Interviewer: The target is a Flavobacteriales formamidopyrimidine-DNA glycosylase catalytic domain-containing protein: MPEGPTIVVFKKRLEKFEGKKVTESDGYNNPFAEEISGKKLISVESYGKLLLLDFKDFLITVHFGLFGSFLINETKKVNASFSLFFGDDFINFYVVKIKKIEKDHDFDQELNVFSKKYKLEKTQKLLLEKYADKKIGDVLLNQDVFPGLGNIIRNEVLFLSKIHPESTVDKIPSKKIKELLQIIKEFSKASVELIEQKIWKSSSSVYKKKEWEDKEVLEYVAPKIKRKTYVVEKVQKLY

The starting nanobody is: EVQLVESGGGLVQAGGSLRLSCVASGINEKRPFSAWYRQPPGNERDWVATILRSVTNEADSVKGRFTVSRDNAKNTLYLQMNSLEPEDTATYYCWDFQESIWGQGTLVTVSS

Structure prediction before any mutation:
């Protein structure tokens, strides 16, 4: 499943189509084909796990889910769910969900680690005021707090910050919360390059690993969120 | 203008050791996330090691032989290479995740 940094990589690959006119749009899951056809693609942006296509009067959001993908100037045997043609060039999206939204839709860019408007203190305030009694390992996947934070980032940043995923937010010292939030920003940005270099998984410390520096990595399913969790209990303190 | 300059490469016999350095200039802040890559002659650039704050990870081919470290006071990234093999022959590059820049590279040649 694509996480926020993966959507940023997708955005970067598709930026070359900015400013170009869509000559045709189709696909079996595209009720907006007529509205898109003939429109100029103004910009390609990302927010959380969404790719955002700006057609001036509206946005098309693209959600990749578990199995979504795209190809540029290439075709699979299966039909594309959503396609954009720019004369002889094209983008085929496979197994994606698209929605049309108004341009005035407000994405909270102050929570977006990839935005120049990002404010770490806003995220910290939100955690302490509304999620104080929740497990940090559960809240990290809450897209209203951490847009684009998925399971790879969740496991890696908890390890880097030495915080056990079962720790309760209000039991974690404020200094450690600030450190975690800084690590989330740093790791999310670094992950764009790790993905581009094809080493995101192989360079991971704990995600889908059995050990780290001769210490066991425990794997379990977090009961509330039902997500695989990887922890080194000799390193990550339970608060 | 941020630059990364690698040094410490050279010719070494198999089983020998070398220490590579990567000095950053033009940076006034700490660089918590860095990496080493290498490019063998005629091949693509391969990942060697990452250092993310205090946590290091190495590619399987060098694990146990190579150690990455950093001296923040000197803005210098190190790669200690022990038990060198002819297959380690490559140009070694450092990478800074914050600035998204490469160094110029330093050549390591391991003779049999």
């Amino acid at each position: 499943m694509p996480e926020g940094p993966t959507i940023v990589v997708f955005k970067k690959r598709l930026e070359k189509f900015e400013g170009k006119k869509v000559t045709e749009s189709d696909g079996y899951n595209n009720p907006f084909a007529e509205e898109i056809s003939g429109k100029k693609l103004i910009s390609v942006e990302s927010y959380g796990k969404l790719l955002l296509l700006d057609f001036k009067d509206f946005l098309i959001t693209v959600h990749f889910g578990l199995f979504g993908s795209f190809l540029i100037n290439e075709t699979k045997k299966v039909n594309a769910s959503f396609s954009l043609f720019f004369g002889d060039d094209f983008i085929n999206f496979y197994v994606v969900k698209i929605k049309k939204i108004e341009k005035d839709h407000d994405f909270d860019q102050e929570l977006n680690v990839f935005s120049k408007k990002y404010k770490l203190e806003k995220t910290q305030k939100l955690l302490l005021e509304k999620y104080a009694d929740k497990k940090i390992g559960d809240v990290l996947l809450n897209q209203d707090v951490f847009p684009g934070l998925g399971n790879i980032i969740r496991n890696e940043v908890l390890f880097l910050s030495k915080i056990h995923p079962e720790s309760t937010v209000d039991k974690i010292p404020s200094k450690k919360i600030k450190e975690l939030l800084q690590i989330i920003k740093e790791f999310s940005k670094a992950s764009v390059e790790l993905i581009e270099q094809k080493i995101w998984k192989s360079s991971s410390s704990v995600y889908k690993k059995k050990e780290w520096e001769d210490k066991e990595v425990l794997e379990y399913v977090a009961p509330k969120i039902k997500r695989k969790t990887y922890v080194v209990e000799k390193v990550q303190k339970l608060y | 203008e941020v630059q990364l300059v690698e040094s410490g490469g050279g010719l070494v016999q198999a089983g020998g050791s070398l220490r590579l350095s990567c000095v950053a200039s033009g940076i006034n802040e700490k660089r918590p996330f860095s990496a080493w890559y290498r490019q063998p002659p005629g091949n693509e650039r391969d990942w060697v090691a990452t250092i993310l704050r205090s946590v290091t990870n190495e590619a399987d081919s060098v694990k146990g032989r190579f150690t990455v470290s950093r001296d923040n006071a000197k803005n210098t990234l190190y790669l200690q290479m022990n038990s060198l093999e002819p297959e380690d022959t490559a140009t070694y590059y450092c990478w800074d995740f914050q600035e998204s820049i490469w160094g110029q590279g330093t050549l390591v040649t391991v003779s049999s």

Where does it sit?

Designer: On a helical surface and neighbouring loops. Numbering sequentially along each chain, the binder's Phe33, Leu52, Trp95 and Phe97 cover the target's Glu186 to Leu194, while its CDR2 loop reaches the target's Glu179, Leu160, Ser203 and Trp212. Every structure and outcome here is computed, reflecting a model's view of the interface rather than a measurement.

Interviewer: What's the predicted effect of P32D on binding?

Designer: Negative, strongly. Pro32 in CDR1 grazes the target's Glu186, whereas aspartate makes no lasting contact and the nanobody docks differently. Charge repulsion or the loss of proline's rigidity could be responsible. We keep the starting design.

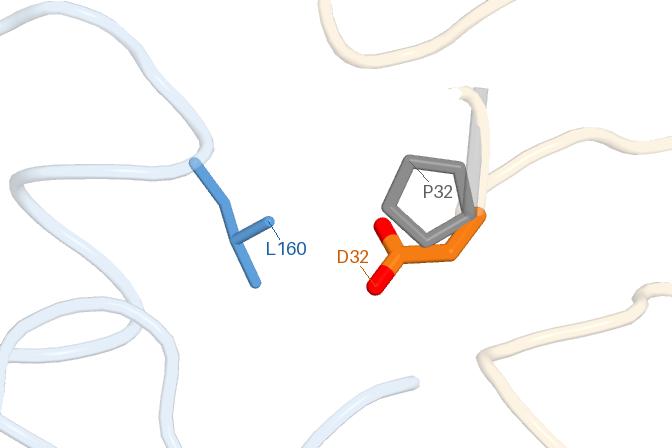
P32D near the target's Leu160, with the old binder laid onto the new pose, the old side chain gray, the new one orange and the target blue. Only one of the repeated predictions is pictured each time, with dashes for its possible hydrogen bonds; the text follows the consensus of the predictions, so the two can differ.

Interviewer: Does E58Y weaken or strengthen the modelled association?

Designer: Strengthens it, making this the current lead. Neither residue at this CDR2 position touches the target steadily, so contacts don't explain the gain. Removing a negative charge may help against a glutamate-rich site.

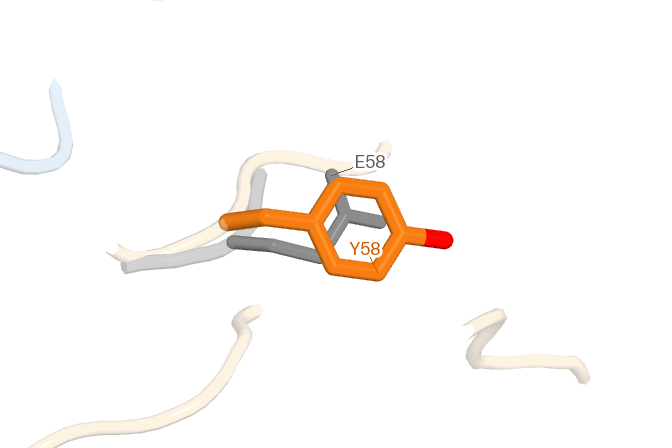
E58Y, with no target residue close enough to draw.

Interviewer: If we introduce V55E+F97L, should we expect improvement?

Designer: No, expect a steep decline, with no reliable placement of the binder. In the current lead, Val55 rests against the target's Phe159, Leu160 and Trp212, and Phe97 in CDR3 covers its Ala190, Glu193 and Leu194. A charge in the first hydrophobic patch or a smaller side chain on the second could each be costly.

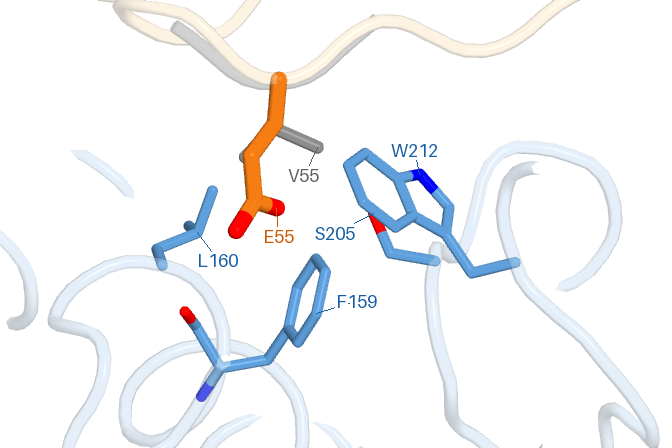
V55E laid onto the earlier pose, beside the target's Phe159, Leu160 and Trp212.

Interviewer: What is V55N+N57S predicted to do?

Designer: Harm binding badly. Again the model cannot settle on a pose. Asparagine brings a polar amide to Val55's hydrophobic neighbours, and serine may be too short to keep Asn57's hydrogen bond to the target's Ser205. Their effects can't be separated.

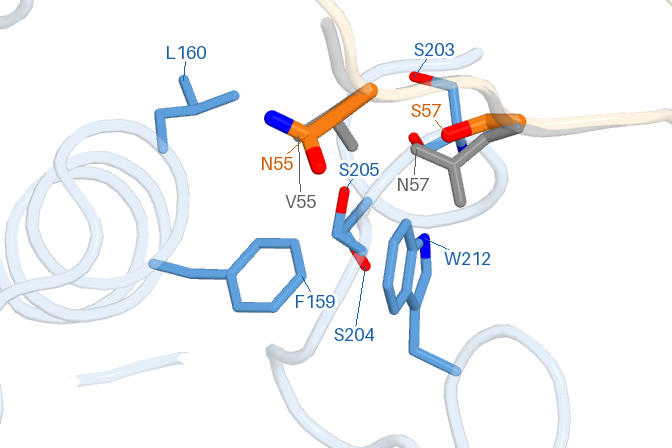
V55N+N57S laid onto the earlier pose, near the target's Leu160, Ser203, Ser205 and Trp212.

Interviewer: Does V55T alone strengthen or weaken predicted binding?

Designer: Weakens it, so valine stays. Threonine has a similar shape and still meets the target's Phe159, Leu160 and Trp212. Its hydroxyl may be less comfortable than a methyl in this particular arrangement.

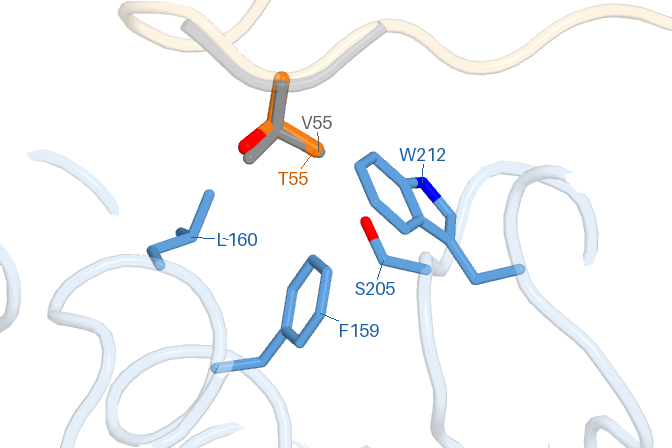
V55T beside the target's Phe159, Leu160 and Trp212.

Interviewer: Should we expect F33Y+L52F+T56P to help?

Designer: Yes, improvement is expected, and this becomes the current lead. Leu52 meets only the target's Phe187, whereas Phe52 also reaches Leu160, Ile183 and Glu186. Tyr33 keeps the target's Phe187 and Ala190 but trades Glu186 for Leu194. Thr56 merely brushes the target, while Pro56's backbone hydrogen-bonds to its Trp212.

Elsewhere, the binder's Ser100 gains a hydrogen bond to Glu193 and Trp95 reaches Gln197, though Val55 leaves Phe159 and Phe97 leaves Ala190. Fuller packing and a stiffer CDR2 plausibly help, but no single mutation can take the credit.

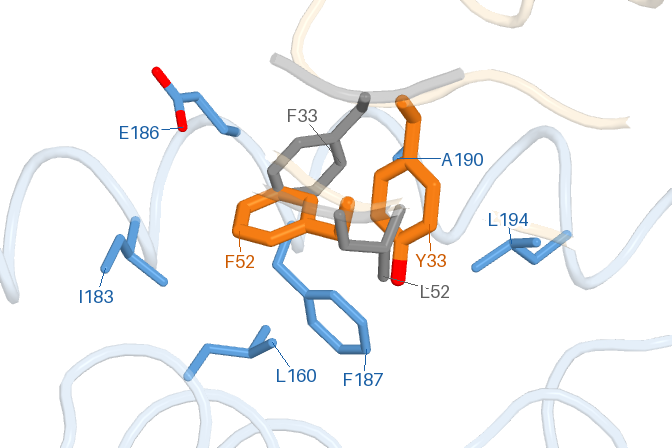
F33Y+L52F against the target's Leu160, Ile183, Glu186, Phe187, Ala190 and Leu194.

Interviewer: How does Y33N+T50Y+R53I affect predicted binding?

Designer: Very negatively, and the pose shifts. Tyr50 adds packing on the target's Leu194 and hydrogen bonds to its Ser203, where threonine hardly reaches. But Asn33 gives up the tyrosine's hydrophobic contacts, and Ile53 loses arginine's salt bridges to the target's Glu179 and Glu186. Those losses probably outweigh the additions.

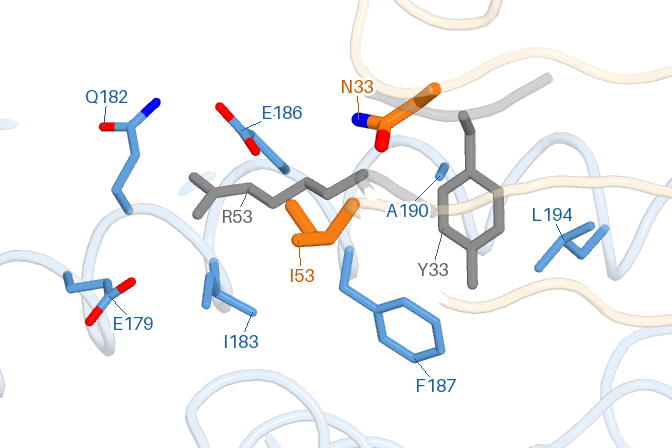
R53I+Y33N near the target's Glu179, Glu186, Phe187, Ala190 and Leu194.

Interviewer: Does R53K+S100T tighten or loosen the modelled association?

Designer: Loosens it greatly. Lys53 keeps the salt bridge to the target's Glu186 but loses Glu179 and the packing on Ile183. Thr100 touches the target's Glu193 without serine's hydrogen bond. Arginine's broad guanidinium group may span two carboxylates better than lysine's amine, although either mutation could contribute.

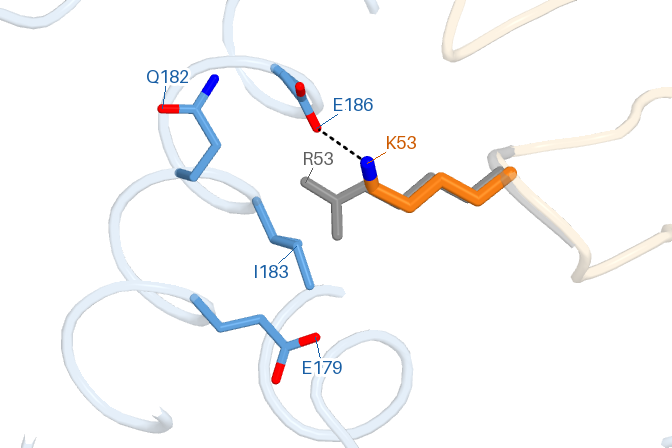
R53K beside the target's Glu179, Ile183 and Glu186.

Interviewer: If we introduce V55T+S100K, should we expect a better binder?

Designer: Yes, a gain is expected, and both mutations enter the current lead. Thr55 keeps valine's contacts with the target's Leu160 and Trp212. Lys100 replaces the hydrogen bond to the target's Glu193 with packing, and may suit that acidic neighbour despite the like charge of the target's Lys12 nearby. Since V55T alone hurts the earlier design, either lysine compensates or threonine fits better now that position 55 is off Phe159.

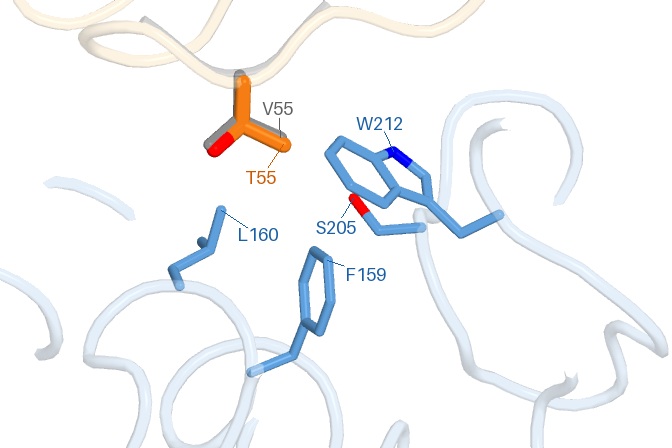
V55T near the target's Phe159, Leu160 and Trp212.

Interviewer: What's the predicted effect of R53L+P56F?

Designer: Negative. Leu53 still lies against the target's Ile183 but cannot form salt bridges. Phe56 only skims the target's Trp212 and Glu213, without the backbone hydrogen bond, and the binder's Tyr33 slips off Phe187 and Ala190. Added hydrophobicity apparently can't replace those interactions.

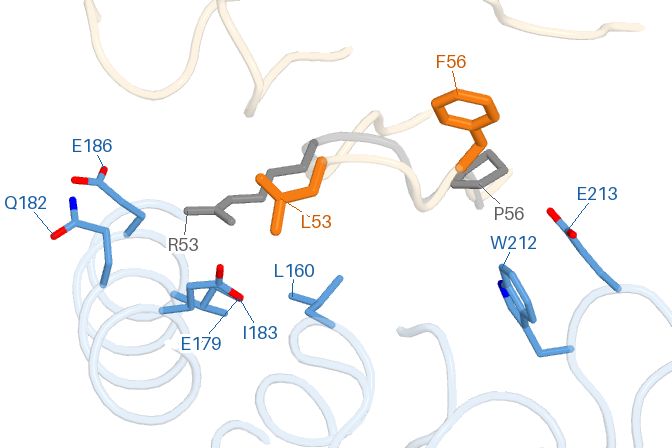
R53L+P56F near the target's Glu179, Ile183, Glu186, Trp212 and Glu213.

Interviewer: Does E29D+K30P+Q98D weaken or strengthen predicted binding?

Designer: Neither, so the current lead stands. These CDR1 and CDR3 positions have no persistent target contact before or after, which probably explains their tolerance.

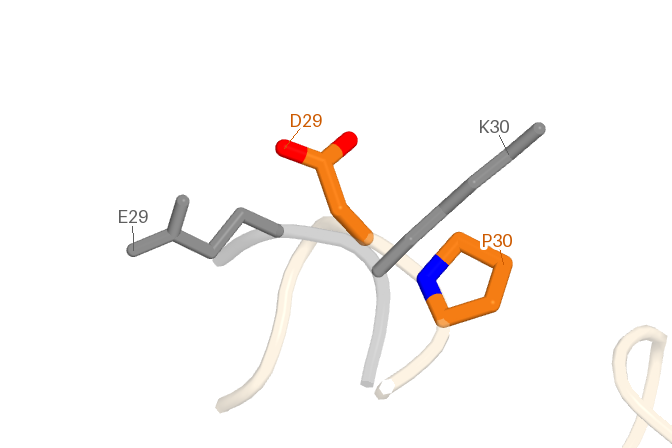
E29D+K30P, with no target residue within drawing range.

Interviewer: Should we expect improvement from P56S+Y58W+F97W?

Designer: No, expect a large drop. Ser56 loses the backbone hydrogen bond to the target's Trp212, and Trp58, like the tyrosine, only grazes its Glu213. Trp97 keeps the target's Glu193 but loses Leu194, while the binder's Tyr33, Phe52 and Trp95 also shed contacts. A looser CDR2 or an oversized ring at 97 may disturb the fit.

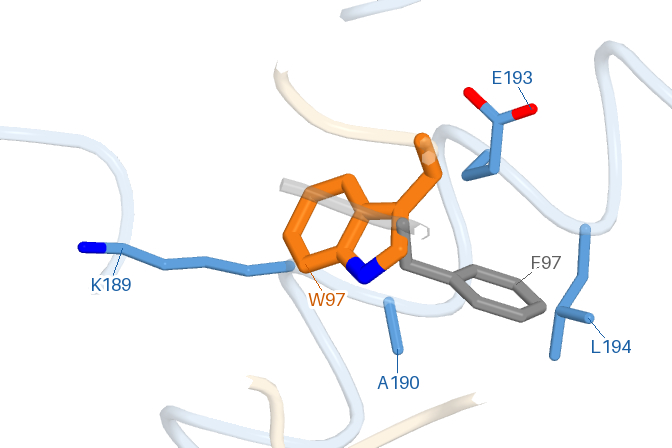
F97W near the target's Lys189, Ala190, Glu193 and Leu194.

Interviewer: What effect is predicted for P32I+S34L+E99R?

Designer: Essentially none, and we don't keep it. Ile32 rests on the target's Glu186 as proline does, and positions 34 and 99 have no stable contact either way. The binder's Lys100 leaves Glu193 without an evident net cost.

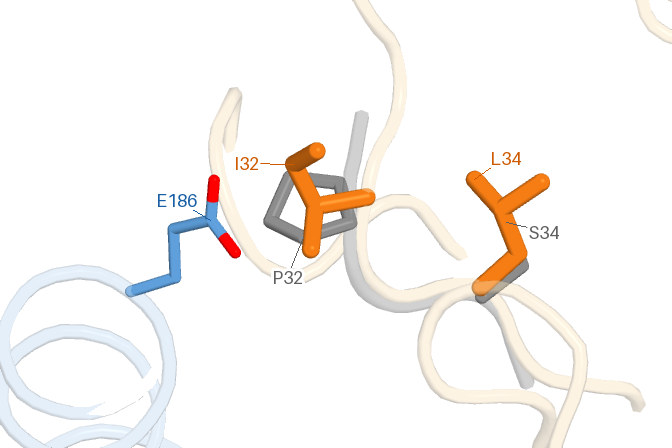
P32I+S34L with the target's Glu186.

Interviewer: Is the modelled association stronger or weaker with P32I+S54D+Q98D?

Designer: About the same, so the current lead stays. Isoleucine again preserves the contact with the target's Glu186, and positions 54 and 98 remain unengaged. This suggests that aspartate's trouble at 32 involves more than losing proline.

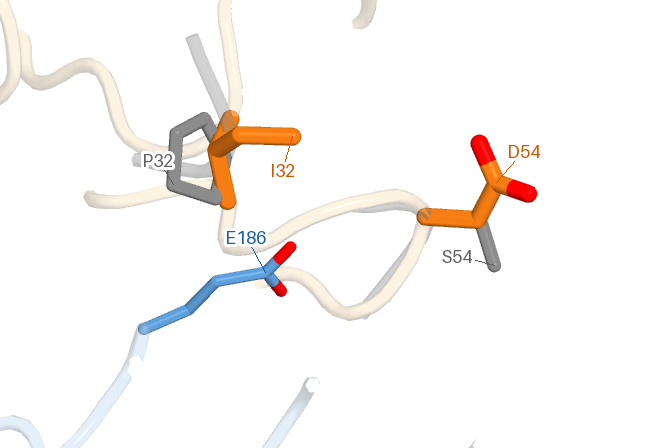
P32I+S54D with the target's Glu186.

Interviewer: Would we expect E99R alone to improve things?

Designer: No, expect a decline. Neither residue holds a target contact. The binder's Trp95 loses Gln197, but that may not be the cause. The earlier neutral combination containing E99R suggests its effect depends on the accompanying mutations.

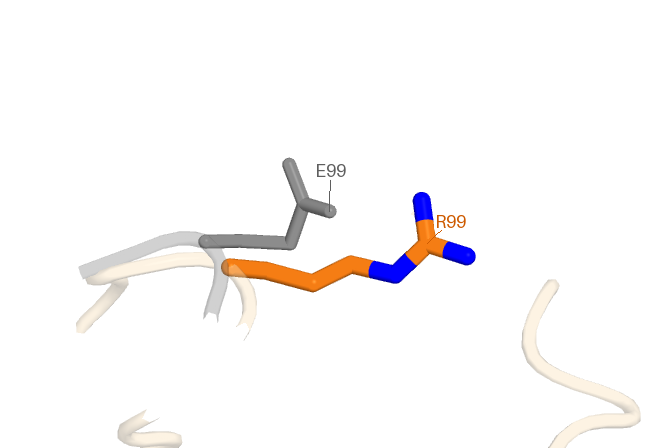
E99R, with no target residue near enough to show.

Interviewer: What's the predicted effect of Q98D alone?

Designer: Neutral, and it isn't kept. Position 98 makes no steady target contact with either side chain. The binder's Trp95 loses Gln197 here too, so that loss alone seems affordable.

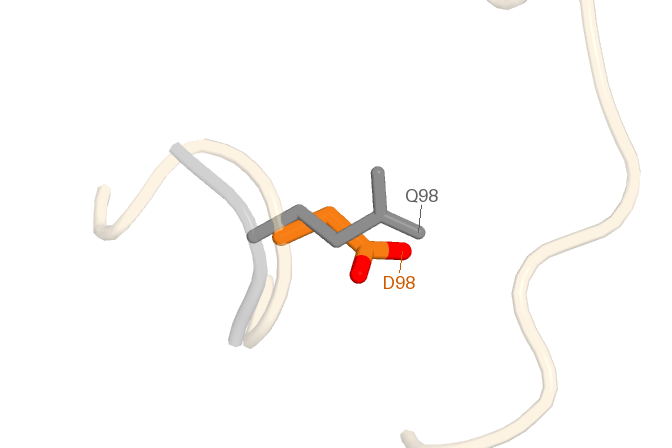
Q98D, with no target residue close enough to appear.

Interviewer: Which design comes out best overall?

Designer: The one carrying F33Y+L52F+V55T+T56P+E58Y+S100K, with a confidently modelled interface and far better predicted binding than the start: EVQLVESGGGLVQAGGSLRLSCVASGINEKRPYSAWYRQPPGNERDWVATIFRSTPNYADSVKGRFTVSRDNAKNTLYLQMNSLEPEDTATYYCWDFQEKIWGQGTLVTVSS

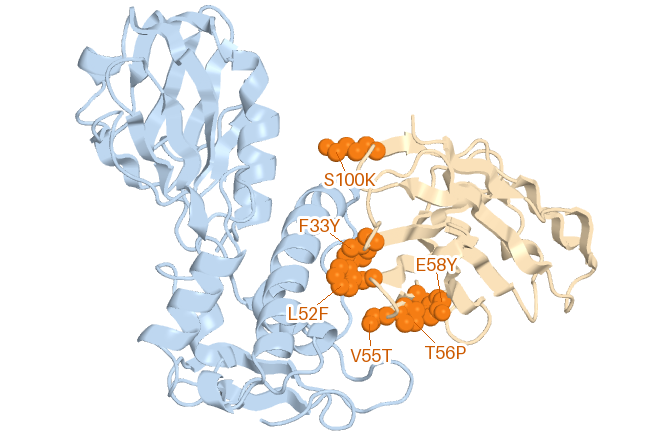
The final complex, with the target pale blue, the binder pale orange and side chains that differ from the start as orange spheres.

Interviewer: What does this target want from a binder?

Designer: The predictions favor aromatic binder residues at 33, 52, 95 and 97 over the target's helical surface, with Trp47 against its Ile199 and Ser203. They favor Arg53 bridging the target's Glu179 and Glu186, Pro56 bonding through its backbone to Trp212, and Asn57 hydrogen-bonding to Ser203 and Ser205. Position 55 suits valine or, in the right setting, threonine. Tyr58 helps for unclear reasons, and Lys100 is favored in combination.

They argue against aspartate at 32 and arginine alone at 99. Though the evidence comes from combined mutations, they also discourage glutamate or asparagine at 55 and replacing Arg53, Pro56 or Phe97.